Designing a nanobody against ATP synthase subunit epsilon

This site on the epsilon subunit of Thermosipho F0F1 ATP synthase mixes acidic side chains with nonpolar ones across strands and loops. A binder faces the problem of covering the greasy surface while accommodating charges that are costly to take out of water.

Target sequence: MRLKIYYPNGLYFDKEVDIVTVRTEVGEMGILKDRAPIIAKLKVDKVIAKKNDEKFEYIVDDGFLHCDGENVIIITEDVKDEINPHEYLGG

Starting nanobody: QVQLVESGGGLVQAGGSLRLSCAASRRIFENYKMAWFRQAPGKEREFVAKIGRFFGFPTYGDSVKGRFTISRDNAEYLVYLQMDSLKPEDTAVYYCAAIKFFRRSLTEGSADYWGQGTQVTVSS

The two are predicted to dock like this:
């Protein structure tokens, strides 16, 4: 399945992945290929994607996820690479 | 130096409504996400609501969900907090805040700028 992450400056991430794990208002959710269609509001938290041995970790601001079984689309106010959890949003 | 000015606080009966306003400089309004916090006597300052600067996604604290609405007027550089179905527990000083960087959890330490606060008192 294809994960795309959009933020105001355009396309941040676009890659084929096996699983996407997100945090939503109702809890953590793992998304696999051919999942039933879903729209969910994301918490400000990690987005984790894996392809074989490769792992992609990002922190997203407020946003939404749309999944149609083939594509996972995230639209977020901002996105960054994950750093130390105590320092990942420095000011 | 204070860059945020709250207004609209006052005394209101339980079940009533009140709208708070926050005037911000253009630079702050355009470059920061805007938020409201509140502090009741003897308690720590708590997150109430925030609104994103691009898409305007709102987020609310659990105790105010469904009763409070945050909104923004981009032309006038104003952020509003519409407070409906007010309860005595909502009595607090309400602070406008500006936040540069997003965080998993918002605390008093998350804000870069604060207003002076406006008192809201809800009587039974």
């Amino acid at each position: 399945m294809r994960l795309k992450i959009y933020y105001p400056n355009g396309l941040y991430f676009d890659k084929e992945v096996d699983i996407v794990t997100v945090r939503t208002e109702v809890g953590e959710m793992g998304i696999l290929k051919d999942r039933a269609p879903i729209i969910a509001k994301l918490k400000v938290d990690k987005v984790i994607a894996k392809k074989n041995d490769e792992k992609f970790e990002y922190i997203v601001d407020d946003g939404f996820l749309h999944c149609d079984g083939e594509n996972v689309i995230i639209i977020t106010e901002d996105v960054k690479d994950e750093i130390n959890p105590h320092e990942y949003l420095g000011g | 130096q204070v860059q945020l000015v709250e207004s609209g606080g006052g005394l209101v009966q339980a079940g009533g409504s009140l709208r708070l306003s926050c005037a911000a400089s253009r630079r702050i309004f355009e470059n920061y996400k805007m938020a409201w916090f509140r502090q009741a006597p003897g308690k720590e300052r708590e997150f109430v609501a925030k609104i994103g600067r691009f898409f305007g996604f709102p987020t609310y604290g659990d105790s105010v969900k469904g009763r409070f609405t945050i909104s923004r007027d981009n032309a006038e550089y104003l952020v509003y907090l519409q407070m409906d179905s007010l309860k005595p527990e909502d009595t607090a000083v309400y602070y406008c805040a500006a936040i540069k960087f997003f965080r998993r959890s918002l605390t008093e330490g998350s804000a870069d700028y604060w207003g002076q606060g406006t008192q809201v008192t809800v009587s039974s």

Every structure and every effect on binding described here is computed, not measured. Residues are numbered sequentially along each chain, without an antibody numbering scheme. Each mutant is made from the current lead and compared with it, beginning with the starting nanobody.

Suppose the binder takes S to N at position 105, a CDR3 serine with no steady target contact. Would that be an upgrade for binding?

Prediction: No, more of a wash. Asparagine finds no steady partner either, and the edit is not kept.

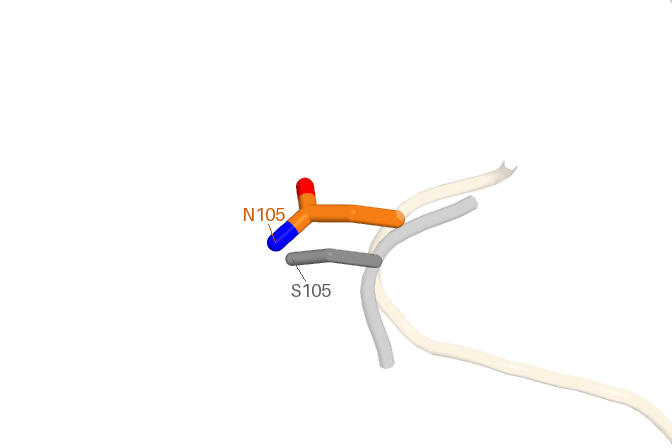
S to N at position 105, with the old side chain gray and the new one orange; target residues, blue in close-ups, are too distant to appear here. In every panel, a dashed line is a polar contact in that particular model; the text counts only contacts that most of the models share.

Would P to G at position 58, where the CDR2 proline only grazes target K41, help or hurt the interaction?

Prediction: Neither, really. Glycine has no steady contact, suggesting that the proline ring adds little here. The current lead stands.

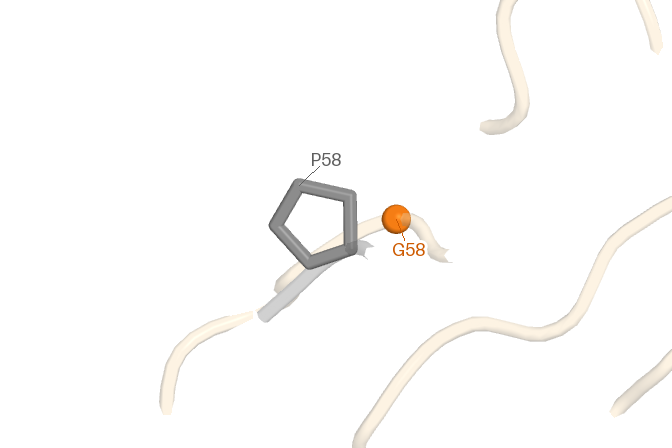
P to G at position 58, with no target residue near enough to draw.

Binder K33 in CDR1 forms a salt bridge with target D61. What is the effect of K to N at position 33?

Prediction: Neutral. Asparagine hardly reaches D61, so this bridge seems dispensable in the starting design. Lysine stays.

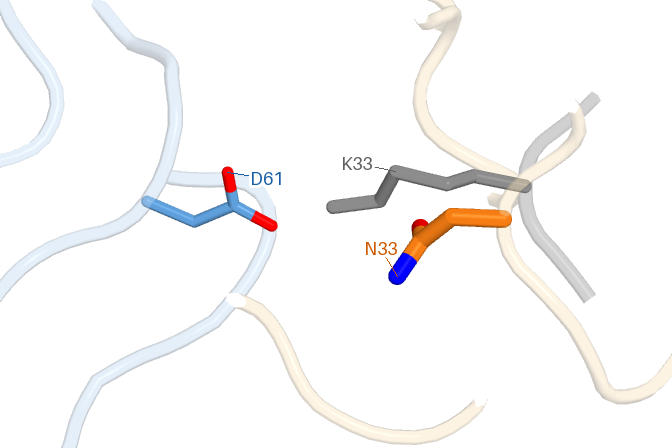
K to N at position 33, beside target D61.

Binder F102 in CDR3 lies against target V44, I59, V60, D61, D78 and K80. Is F to K at position 102 an improvement or a regression?

Prediction: A regression. The mutant cannot be placed reliably on the target, so its contacts are unknown. A flexible, charged chain is probably a poor substitute for the broad nonpolar ring, which stays.

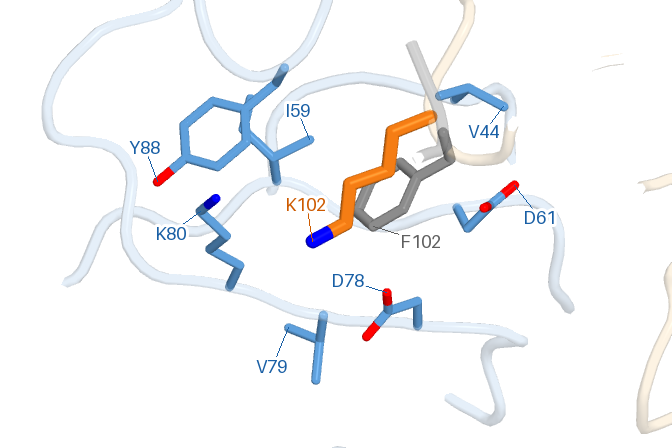
F to K at position 102, among target residues including V44, I59, D78 and K80.

Binder F54 in CDR2 rests on target P8 and makes a backbone hydrogen bond to target E77. Would F to V at position 54 be an upgrade?

Prediction: No, about even. Valine preserves both contacts, so they apparently need no aromatic ring. The current lead is unchanged.

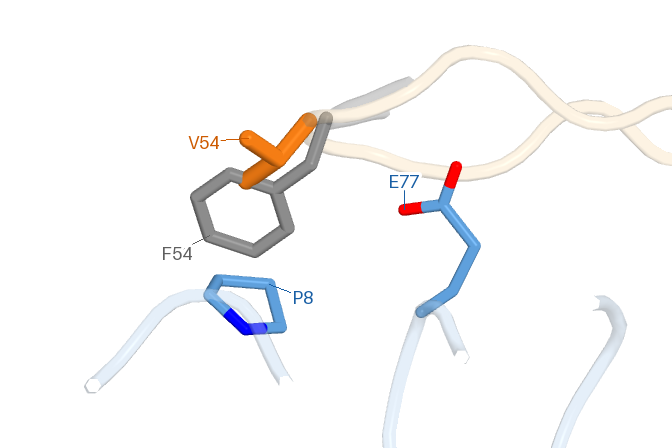
F to V at position 54, with target P8 and E77.

Would R to E at position 53, where the CDR2 arginine just brushes target E77, help or hurt?

Prediction: Neither. Glutamate brings a like charge near E77, but perhaps water screens the repulsion. Arginine is retained.

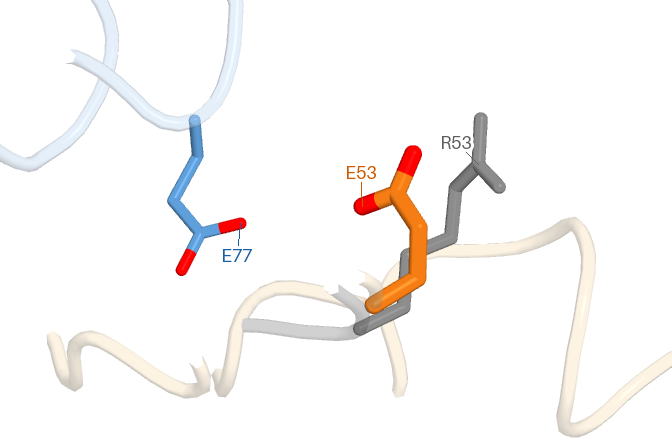
R to E at position 53, near target E77.

What is the effect of F to N at position 102, which replaces the ring lying against target I59, V60 and their neighbors?

Prediction: Negative. No dependable binding arrangement emerges, and the edit is dropped. Since a neutral amide also falls short, lysine's charge is unlikely to be the whole problem; both edits remove the ring.

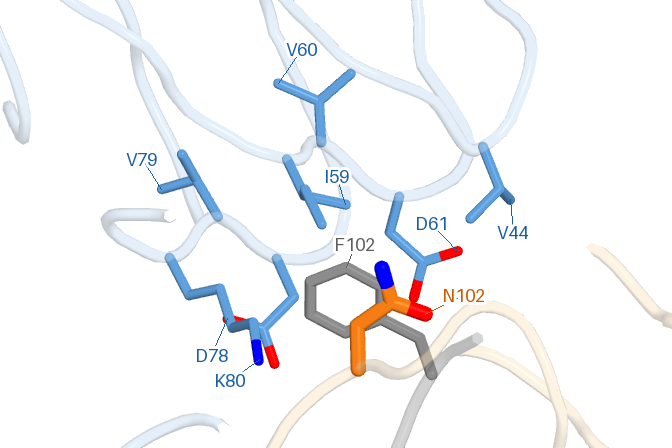
F to N at position 102, among target residues including V44, I59, V60 and D61.

Is F to E at position 54, putting an acid in place of the ring by target P8 and E77, an improvement or a regression?

Prediction: A large improvement, and this mutant becomes the current lead. Glutamate keeps the P8 contact and the backbone hydrogen bond to E77. Elsewhere, binder K33 now presses against target D61 and binder F101 against target D61 and D78, while binder F102 loses target V44. The loops may settle differently, but the unchanged contacts at position 54 do not explain the gain.

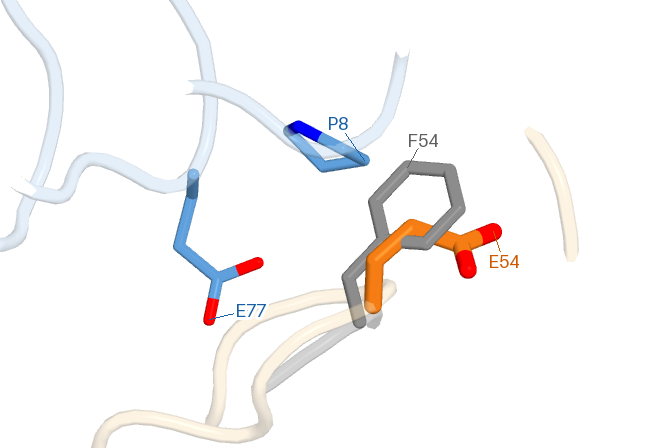
F to E at position 54, with target P8 and E77.

Binder F102 now touches target I59, V60, D61, D78, V79 and K80, with a backbone hydrogen bond to D61. Would R in its place, F to R at position 102, be an upgrade?

Prediction: No, a steep downgrade. Arginine keeps the backbone bond, still touches I59, D78 and K80, and adds a salt bridge to D78. However, it loses packing against V60, D61 and V79 and puts positive charge near K80. The bridge seemingly cannot repay those costs, so phenylalanine stays.

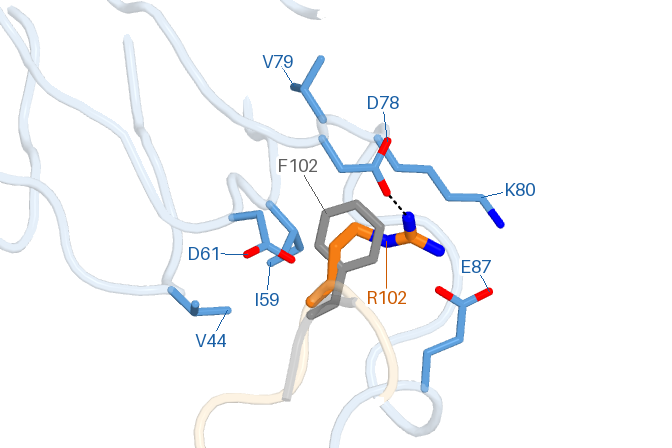
F to R at position 102, among target residues including I59, D61, D78 and K80.

Would G to N at position 52, where the CDR2 glycine only skims target E77, help or hurt?

Prediction: Hurt. Asparagine leans on E77, binder R53 gains a hydrogen bond to that residue's backbone, and binder F57 reaches target K41. Yet binder G56 loses its backbone bond to E77, and binder K33 and F57 lose packing against target D61 and D62, respectively. Adding a side chain probably disturbs the loop's fit. Glycine stays.

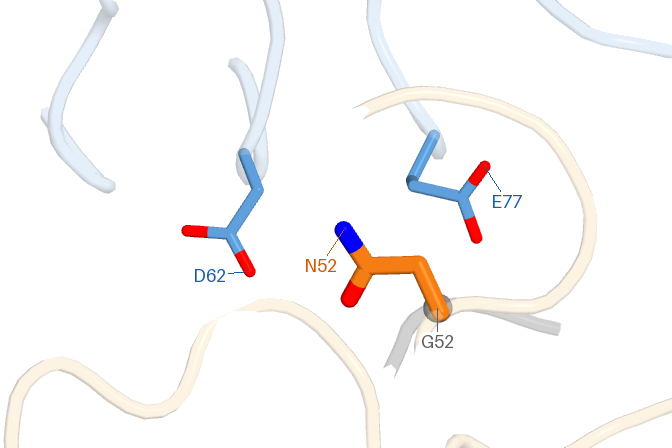
G to N at position 52, with target D62 and E77.

Binder F57 in CDR2 covers target D62, G63, F64, I75, T76 and E77, and makes a backbone hydrogen bond to E77. What is the effect of F to G at position 57?

Prediction: Strongly negative. The mutant has no trustworthy placement on the target and is discarded. Glycine likely leaves a broad patch uncovered and may loosen the loop as well.

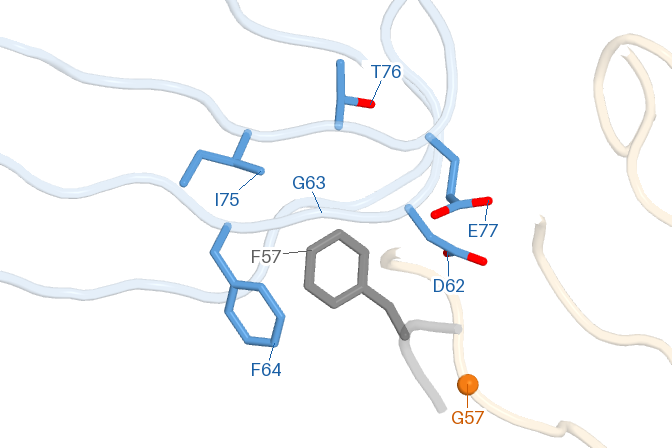
F to G at position 57, with target D62, G63, F64, I75, T76 and E77.

Binder F101 in CDR3 sits against target D61, E77 and D78. Is F to M at position 101 an improvement or a regression?

Prediction: An improvement, carried forward alongside E54 in the current lead. Methionine touches D61 and E77 but leaves D78, which gains a salt bridge with binder R53. A slimmer, flexible chain may suit this acidic cluster by making room for that pairing.

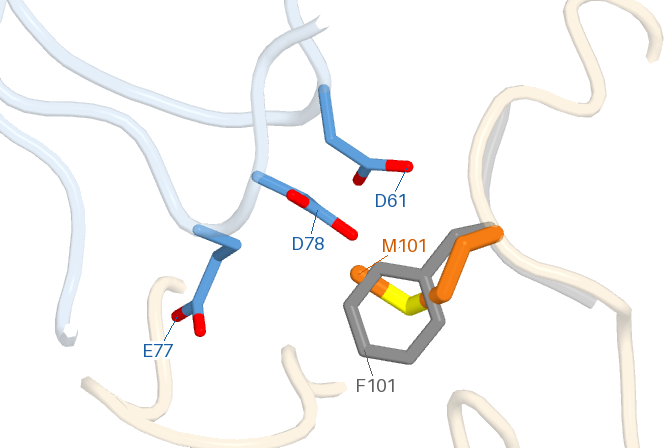
F to M at position 101, with target D61, E77 and D78.

Binder S105 now rests against G91 at the target's end. Suppose it takes S to D at position 105. Would that be an upgrade?

Prediction: No, a wash. Aspartate holds no steady contact, suggesting that touching the target's tail matters little. Serine remains.

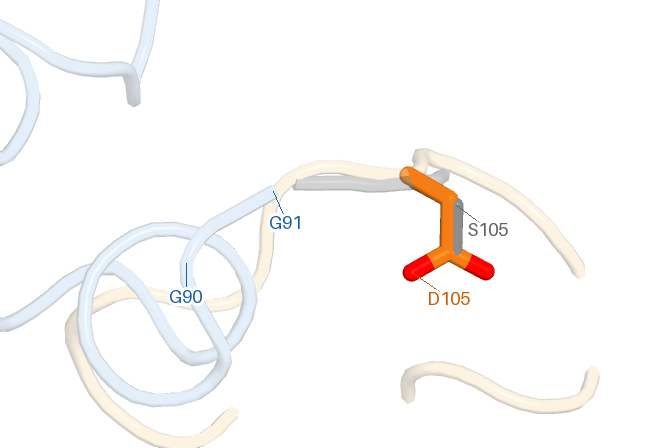
S to D at position 105, near target G90 and G91.

In the current lead, binder F102 still spans target I59 to D61 and D78 to K80. Would F to N at position 102 help or hurt in this setting?

Prediction: Hurt, and badly. Asparagine keeps the backbone bond to D61 but packs against only I59, D78 and K80. Binder R53 loses its bridge to target D78, and binder F57 loses target I75 and T76. The ring, which is kept, may therefore help seat CDR2 as well as its own loop.

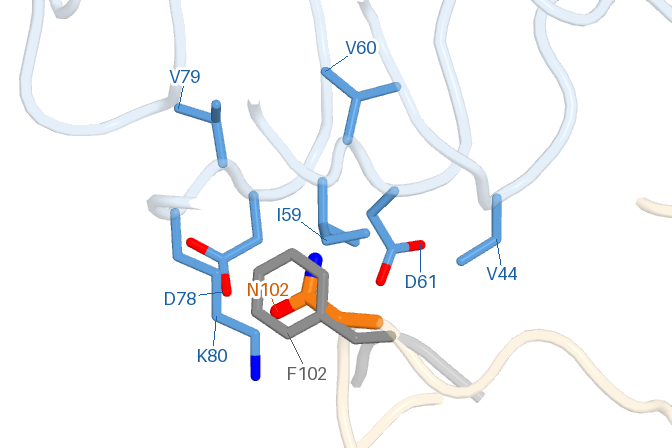
F to N at position 102, among target residues including I59, D61, D78 and K80.

Binder E54 touches target P8 and makes a backbone hydrogen bond to target E77. What is the effect of E to D at position 54?

Prediction: Positive, and this mutant becomes the current lead. Aspartate keeps both contacts, although its charge lies close to E77 and binder K33 loses packing against target D61. The shorter acid might favor the loop's bound shape, but the contacts do not account for the gain.

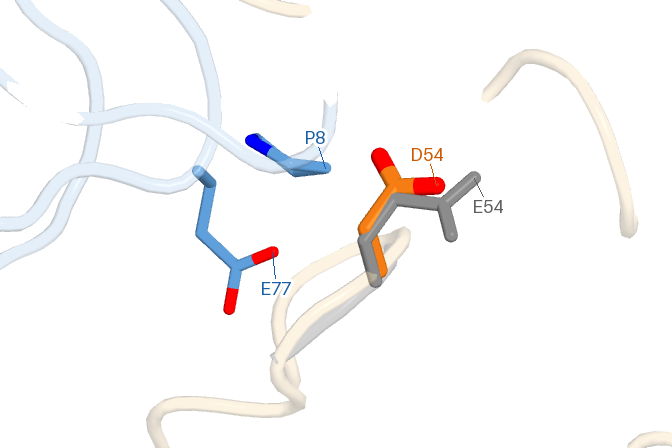
E to D at position 54, with target P8 and E77.

Binder D54 lies on target P8, with its charge near target E77. Is D to N at position 54 an improvement or a regression?

Prediction: A regression, so aspartate stays. Asparagine preserves the P8 contact and backbone bond while removing the like-charge pairing. With glutamate ahead of phenylalanine, valine merely level with it, and aspartate ahead of its amide, negative charge appears useful here for a reason the contacts do not reveal.

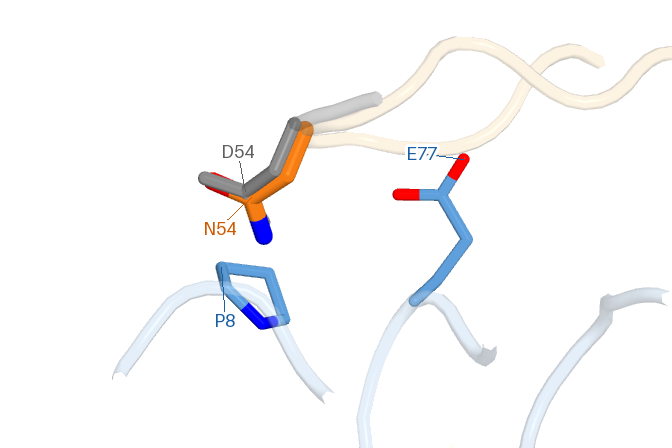
D to N at position 54, with target P8 and E77.

The best design overall carries F to D at position 54 and F to M at position 101. It is predicted to bind far better than the starting nanobody, and its interface is modelled with confidence.

Final sequence: QVQLVESGGGLVQAGGSLRLSCAASRRIFENYKMAWFRQAPGKEREFVAKIGRDFGFPTYGDSVKGRFTISRDNAEYLVYLQMDSLKPEDTAVYYCAAIKMFRRSLTEGSADYWGQGTQVTVSS

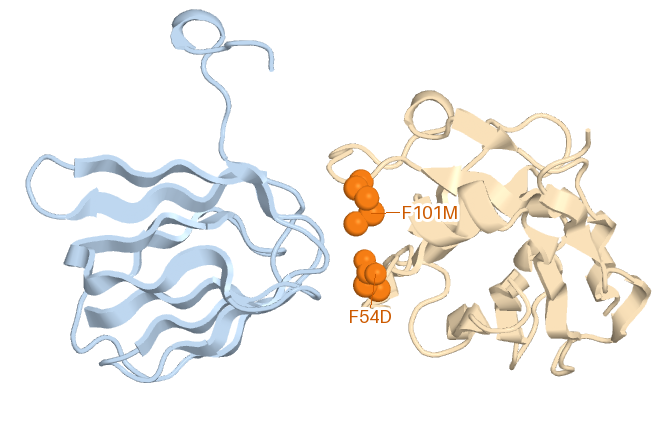
The whole final complex, with the target pale blue, the binder pale orange and side chains that differ from the start as orange spheres.

For this target, the predictions favor two aromatic anchors on the binder: F102 over target I59, V60 and V79, and F57 over target F64 and I75. Binder F55, never edited, adds packing around target Y7 and P8. Binder positions 54 to 57 hold target E77 through backbone hydrogen bonds, with aspartate the best residue tried at 54 and glycine preferred to asparagine at nearby 52. At binder position 101, flexible methionine is favored over phenylalanine.

Around the anchors, basic binder residues pair with target acids: K33 with D61 and D62, K50 with D62, R53 with D78, and R104 with D45. Not every bridge need be essential, since edits at 33 and 53 are neutral in the starting design. Binder positions 58 and 105 also tolerate the edits tried. The predictions argue against stripping the ring from 57, neutralizing the acid at 54, or placing a polar or positive side chain at 102, even one that gains a salt bridge.